# Reading a nanobody interface through its substitutions

The target is a metal-sulfur cluster biosynthetic enzyme from Prolixibacteraceae, or possibly one domain of it.

Target sequence: MYNPEMSAMWAYNGTRRITKPEKDQIKMRDINKIKEQISKVMHPAIDCSLVDLGMVQDIELYTDEVLILTFVFPFPNIPIADKLISSVENVVKSQGLEMQYIVRVMKAEEKKNFLKMEKAAWKGGTASCSC

Starting nanobody, numbered sequentially rather than by an antibody scheme: DVQLVESGGGSVQAGGSLRLSCAASGKTFRIFAMGWFRQAPGKEREGVAAGLRYNGRTYYADSVKGRFTVSLDNAENTVYLQMNSLKPEDTALYYCAAWKGIDESNPFSEDADYWGQGTQVTVSS

Every structure and outcome here reflects a computer's prediction of the interface, and none was measured in a laboratory.

## Round 1: Position 100

The first substitution put tyrosine in place of the binder's Lys100, in CDR3. The lysine formed a salt bridge with target Glu89, lay near the like-charged target Lys93, and made a backbone-to-backbone hydrogen bond with target Tyr101.

The variant ranked far worse than the starting design and had no reliable placement on the target. A neutral ring cannot form a salt bridge, so the lost charge may have mattered.

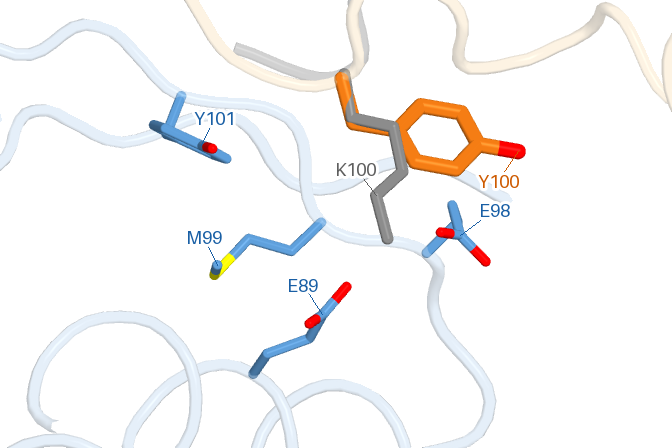
Tyrosine in place of binder Lys100, overlaid on the earlier pose near target Glu89 and Tyr101, with the old side chain gray, the new one orange and target residues blue. In every panel, a dashed line is a polar contact in that particular model; the text counts only contacts that most of the models share.

## Round 2: Position 29

Tryptophan was tried in place of the binder's Phe29, in CDR1. The phenylalanine rested against target Val66 and Glu98, and its backbone hydrogen-bonded to target Gln100.

This was a far poorer predicted binder, with no convincing pose. Both residues are aromatic, but the larger double ring may not have fitted the space.

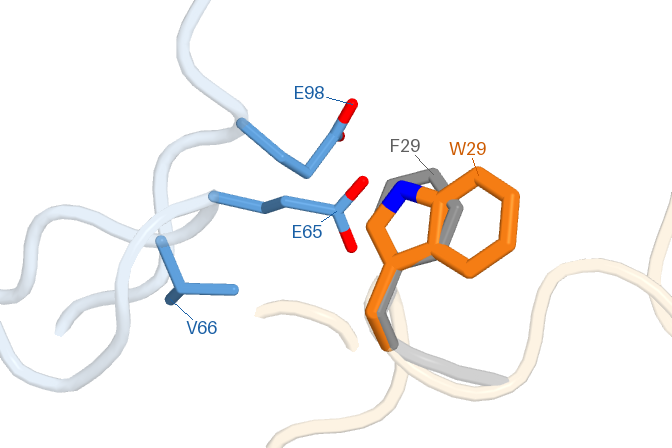
Tryptophan in place of binder Phe29, overlaid on the earlier pose near target Glu65, Val66 and Glu98.

## Round 3: Position 101

Proline went in place of the binder's Gly101, a CDR3 residue that only grazed target Tyr101.

The design scored far below the running best, and its docking was uncertain. The glycine sat between two residues hydrogen-bonded to the target's backbone, and that arrangement may have required a flexibility that proline lacks.

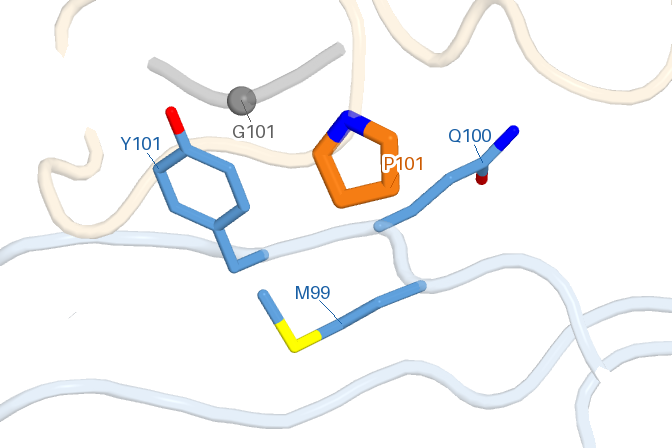
Proline in place of binder Gly101, overlaid on the earlier pose near target Gln100 and Tyr101.

## Round 4: Position 100

Serine was tested in place of the binder's Lys100, which paired with target Glu89 and bonded to the backbone of target Tyr101.

It ranked far worse, with no dependable pose. Since both a small and a large neutral residue had now fared badly, lysine's reach and charge seemed a likelier explanation than crowding alone.

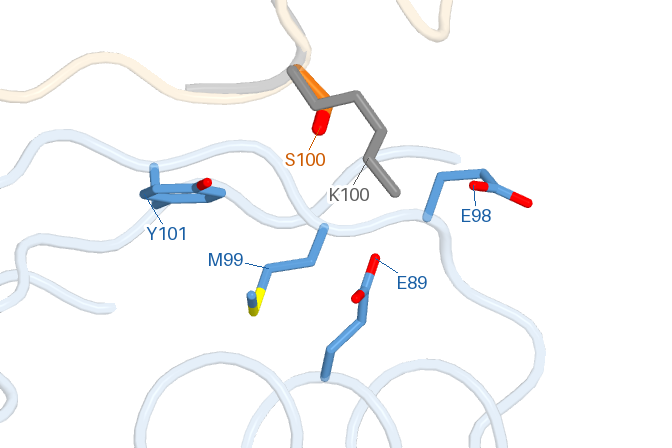
Serine in place of binder Lys100, with target Glu89, Glu98, Met99 and Tyr101.

## Round 5: Positions 101 and 104

The binder received threonine in place of Gly101 and proline in place of Glu104. The glycine brushed target Tyr101, while the glutamate lay against target Ile102 and shared a backbone hydrogen bond with target Val103.

The pair scored far below the running best and could not be placed with confidence. Threonine may have strained the loop, and proline has no backbone NH to donate to a strand, but their effects could not be separated.

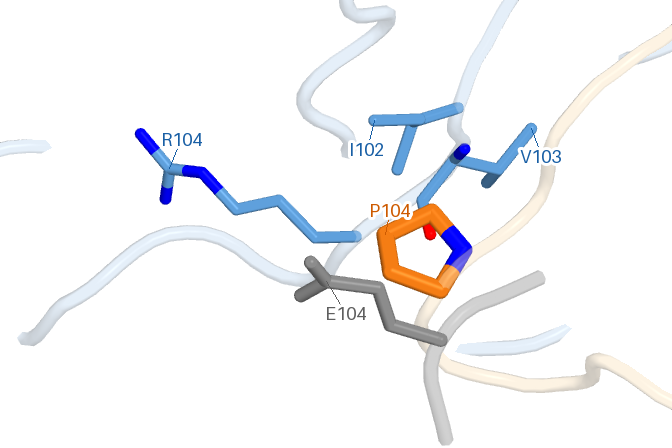
Proline in place of binder Glu104, overlaid on the earlier pose near target Ile102, Val103 and Arg104.

## Round 6: Positions 54 and 104

This round put aspartate in place of the binder's Tyr54, in CDR2, and alanine in place of its Glu104. The tyrosine covered target Tyr62 and Ile68, and the glutamate touched target Ile102 and bonded to Val103.

The result was a poorer predicted binder, in a shifted pose. Asp54 reached only target Tyr62, while Ala104 kept the backbone bond but lost target Ile102. Both side chains were shorter, so reduced packing at either site could have been responsible.

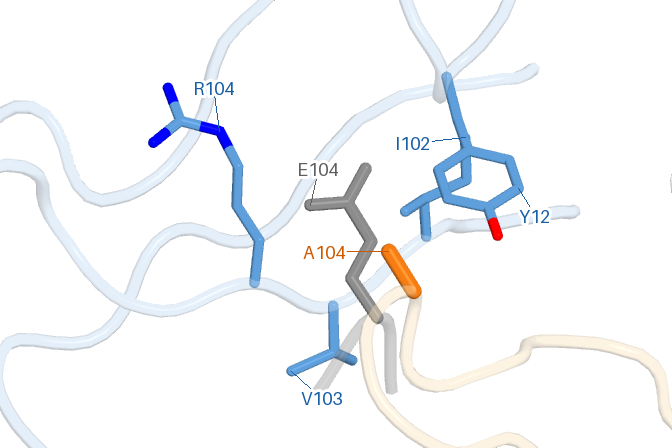
Alanine in place of binder Glu104, with target Tyr12, Ile102, Val103 and Arg104.

## Round 7: Position 102

Serine was introduced in place of the binder's Ile102, whose backbone hydrogen-bonded to the backbones of target Tyr101 and Val103.

The variant ranked far worse and found no trustworthy pose. Serine has the same backbone bonding groups, so the contacts did not explain this. A bulky, hydrophobic side chain may have helped hold CDR3 in shape.

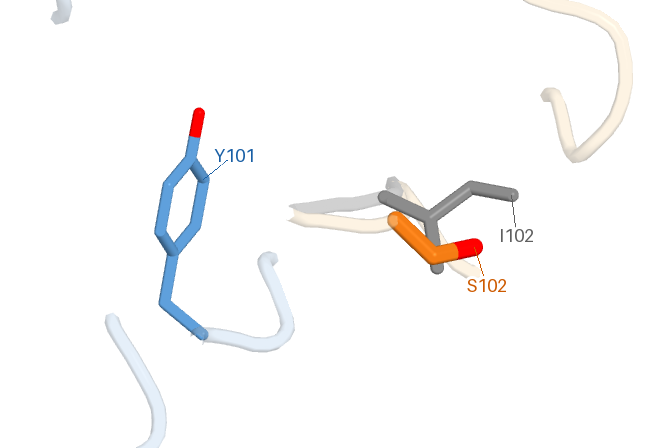
Serine in place of binder Ile102, with target Tyr101.

## Round 8: Positions 103 and 104

The binder took phenylalanine in place of Asp103 and glutamine in place of Glu104. The aspartate leaned on target Val103, and the glutamate touched target Ile102 and bonded to the Val103 backbone.

Together they scored far below the running best, leaving the pose unresolved. The added ring or the loss of two negative charges could have disturbed the loop, but neither substitution was tested alone.

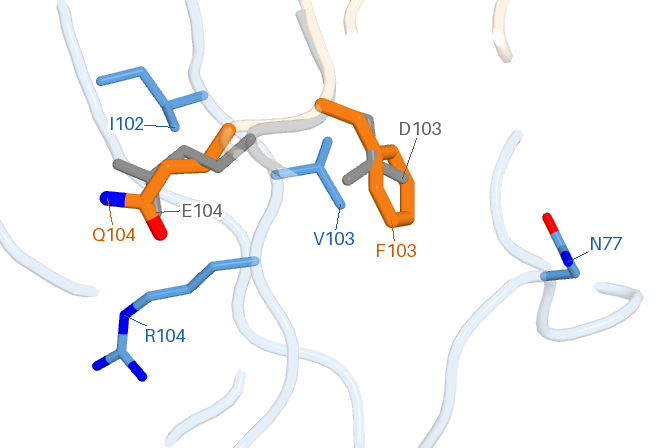
Phenylalanine and glutamine in place of binder Asp103 and Glu104, with target Asn77, Ile102, Val103 and Arg104.

## Round 9: Positions 32, 54 and 104

Three binder positions changed: valine in place of Phe32, leucine in place of Tyr54 and threonine in place of Glu104. Phe32, in CDR1, spanned target Ile68, Gln100, Tyr101 and Ile102. Tyr54 covered target Tyr62 and Ile68, and Glu104 met target Ile102 and Val103.

The combination ranked worse. Val32 touched only target Gln100, Leu54 touched only target Tyr62, and binder Arg30 stopped packing against target Glu98. Thr104 kept the glutamate's contacts and added a hydrogen bond to the target's Val103 backbone. Uncovering target Ile68 from both sides was one plausible cost.

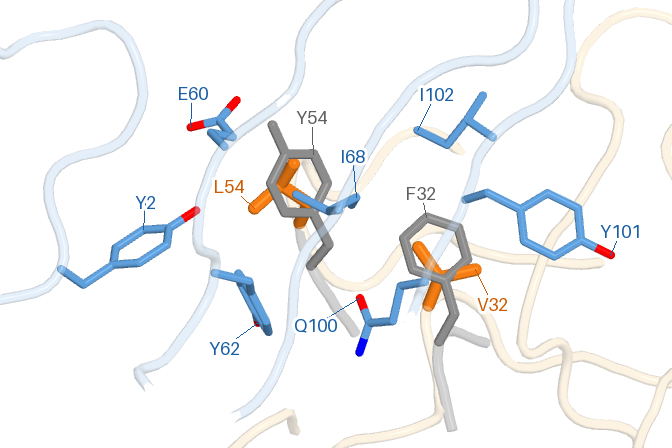
Valine and leucine in place of binder Phe32 and Tyr54, with target residues including Tyr62, Ile68 and Gln100.

## Round 10: Position 102

Tyrosine was tried in place of the binder's Ile102, which made backbone hydrogen bonds with target Tyr101 and Val103.

This was a better predicted binder, and it replaced the starting design as the running best. Tyr102 made the same bonds, so no new contact accounted for the gain. Taken with the serine result, it suggested that bulk here supported the loop's binding shape.

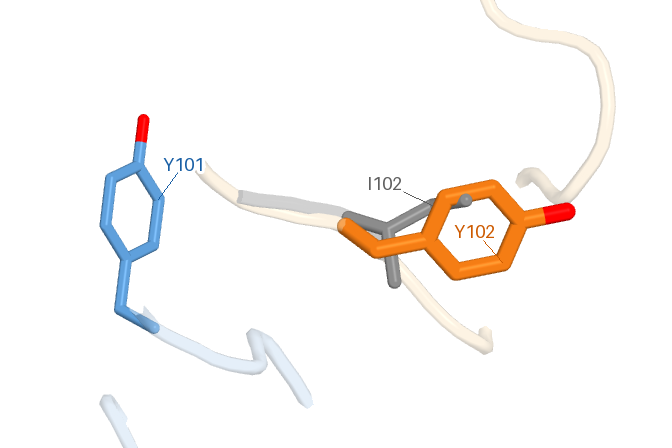
Tyrosine in place of binder Ile102, with target Tyr101.

## Round 11: Position 30

Lysine went in place of the binder's Arg30, in CDR1, which lay against target Glu98 and formed a salt bridge with it.

The variant scored about level with the running best and was not kept. Lys30 still touched target Glu98, without the salt bridge, and its backbone bonded to target Gln100. The bridge was apparently dispensable, or its loss was offset.

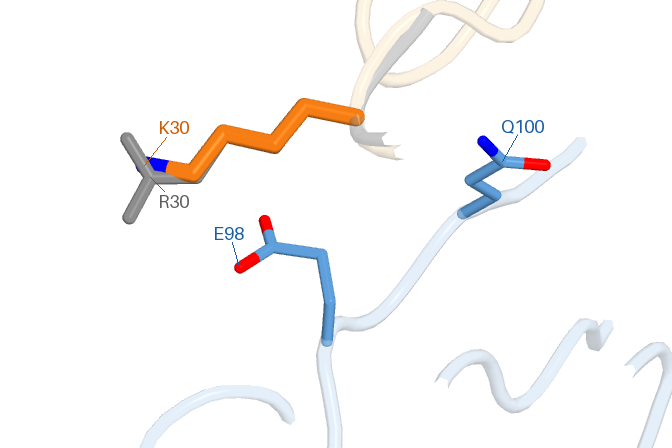
Lysine in place of binder Arg30, with target Glu98 and Gln100.

## Round 12: Positions 32 and 110

The binder received leucine in place of both Phe32 and Glu110. In the running best, Phe32 contacted target Ile68, Gln100 and Ile102, while Glu110, in CDR3, had no consistent target contact.

The design ranked far better, and both substitutions were carried forward. Leu32 touched only target Gln100, and Leu110 had no lasting contact in this comparison, so the contacts offered no explanation. Leucine may have fitted more easily at 32, or removing the charge at 110 may have helped CDR3 settle.

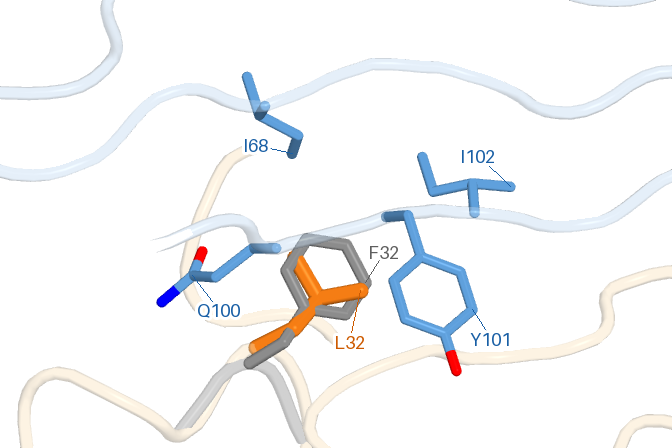
Leucine in place of binder Phe32, with target Ile68, Gln100, Tyr101 and Ile102.

## Round 13: Position 101

Tyrosine was tested in place of the binder's Gly101, which made only glancing contact with target Tyr101.

It scored far below the running best. The new ring packed against target Tyr101, binder Leu32 reached target Ile68, and binder Arg30 gained a backbone bond to target Gln100. However, binder Phe29 left target Glu98, and binder Ile31 and Lys100 lost their backbone bonds to target Gln100 and Tyr101, respectively. Making room for a side chain seemed to have pulled its neighbors out of alignment.

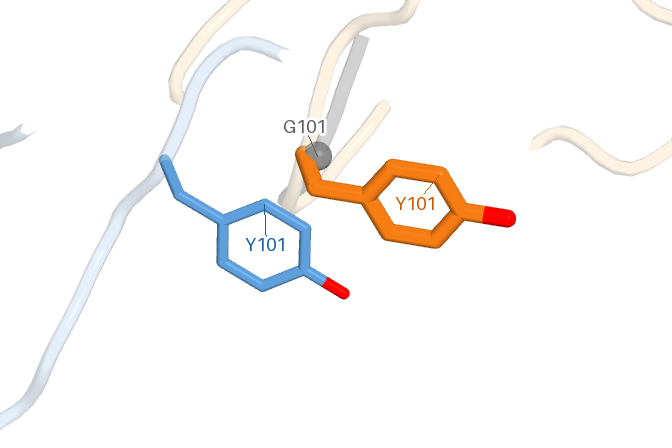
Tyrosine in place of binder Gly101 beside target Tyr101, with the old binder overlaid on the new pose.

## Round 14: Positions 29 and 100

This round put arginine in place of the binder's Phe29 and leucine in place of its Lys100. In the running best, Phe29 touched target Glu98 and bonded through its backbone to target Gln100, while Lys100 bonded to the backbone of target Tyr101.

A far poorer predicted binder resulted, and the pose moved. Arg29 kept its backbone bond and formed a salt bridge with target Glu65, but binder Arg30 lost its bridge to target Glu98. Leu100 merely skimmed target Gln100 and Tyr101. The new charge pair apparently could not make up for the disturbed anchoring, though either substitution might have caused it.

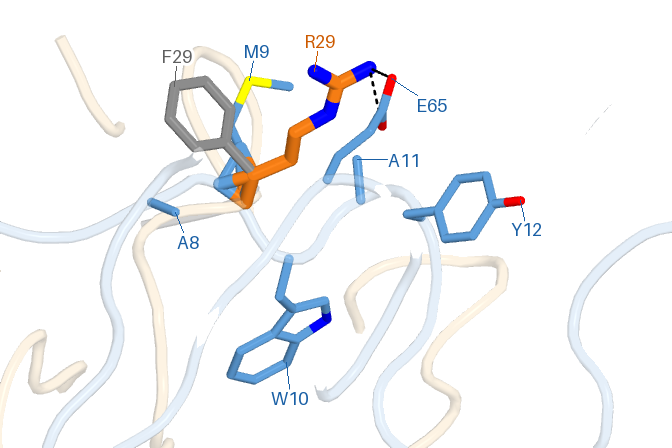
Arginine in place of binder Phe29 near target Glu65 and Ala8 to Tyr12, with the old binder overlaid on the new pose.

## Round 15: Positions 30 and 101

Leucine went in place of both Arg30 and Gly101 of the binder. The arginine formed a salt bridge with target Glu98, and the glycine lightly touched target Tyr101.

The variant ranked far worse, with no credible pose. Earlier rounds made the loss of glycine the likelier cause, although removing the positive charge at 30 may have contributed.

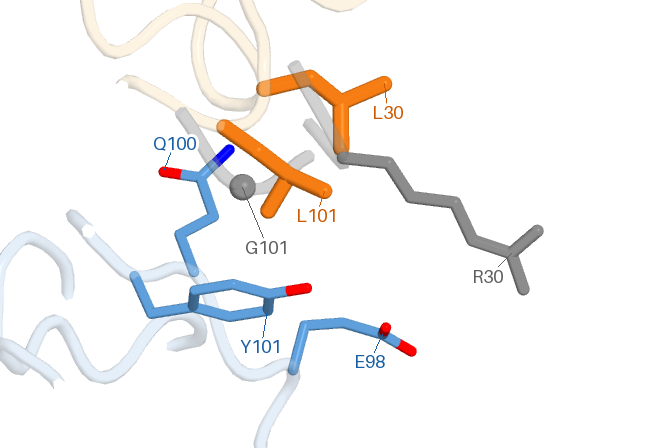
Leucines in place of binder Arg30 and Gly101, with target Glu98, Gln100 and Tyr101.

## Round 16: Positions 30, 54 and 109

The binder took lysine in place of Arg30, arginine in place of Tyr54 and glutamate in place of Ser109. Arg30 paired with target Glu98, Tyr54 covered target Tyr62 and Ile68, and Ser109, in CDR3, had no regular target contact.

The trio scored above the running best, and all three were kept. Lys30 packed against target Glu98, and Glu109 reached target Asn77. Unlike aspartate and leucine, Arg54 retained both target Tyr62 and Ile68, probably thanks to its length. Lysine alone had made little difference earlier, which pointed toward positions 54 or 109 without isolating either.

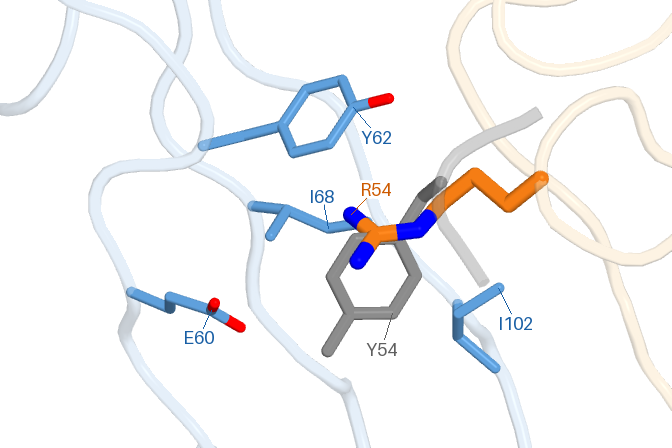
Arginine in place of binder Tyr54, with target Glu60, Tyr62, Ile68 and Ile102.

## Round 17: Positions 101 and 109

The binder received tryptophan in place of Gly101, which grazed target Tyr101, and tyrosine in place of Glu109, which rested on target Asn77.

This design ranked far worse and had no well-defined pose. The result fitted the pattern of intolerance at 101, leaving the effect of Tyr109 unknown.

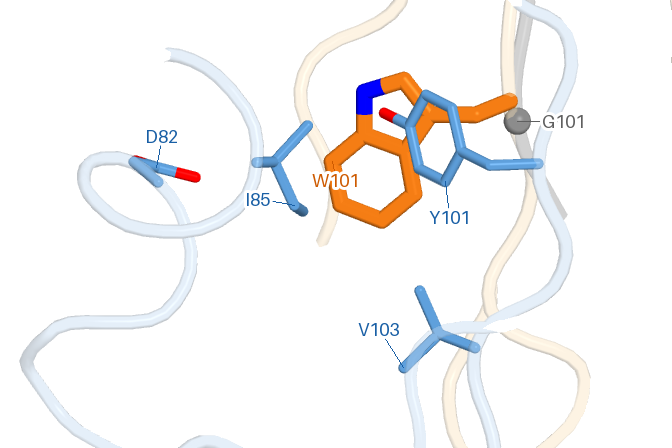
Tryptophan in place of binder Gly101, overlaid on the earlier pose near target Asp82, Ile85, Tyr101 and Val103.

## The resulting design and what the target wants

The best design overall came from round 16 and carried Lys30, Leu32, Arg54, Tyr102, Glu109 and Leu110. It was a far better predicted binder than the start, with a confidently modelled interface.

Final sequence: DVQLVESGGGSVQAGGSLRLSCAASGKTFKILAMGWFRQAPGKEREGVAAGLRRNGRTYYADSVKGRFTVSLDNAENTVYLQMNSLKPEDTALYYCAAWKGYDESNPFELDADYWGQGTQVTVSS

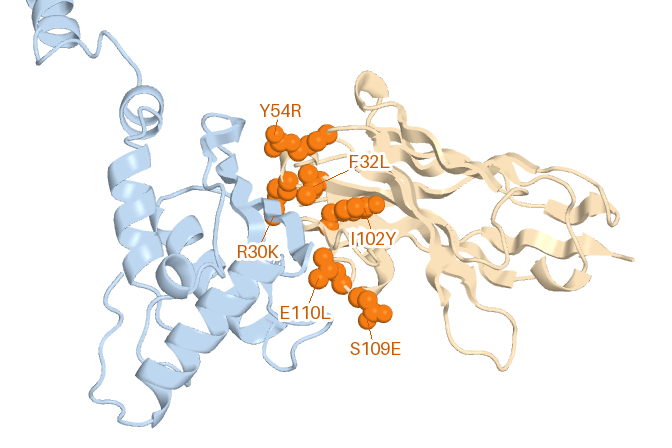
The final complex, with the target pale blue, the binder pale orange and side chains that differ from the start as orange spheres.

The predictions favored backbone pairing with the target strand from Gln100 to Val103. Binder residues 29 and 31 bonded to target Gln100, while 100, 102 and 104 paired with target Tyr101 and Val103. Within CDR3, they favored lysine at 100, facing target Glu89, glycine at 101 and a bulky residue at 102, where tyrosine did best. Binder Asp103 and Glu104 stayed, though they were changed only in combinations.

Around that strand, the predictions favored binder Phe29 against target Glu65, Val66 and Glu98, lysine or arginine at 30, and a side chain at 54 long enough to cover target Tyr62 and Ile68. Binder Leu32, Glu109 and Leu110 helped as parts of combinations, and in the final model touched target Gln100, Asn77 and Val103, respectively. Binder Asp111 lay close to the like-charged target Asp82, a possible weakness that went untested.

The predictions argued against replacing binder Gly101 or Lys100, enlarging Phe29, shrinking residue 102, or gaining a side-chain contact at the expense of the backbone pairing.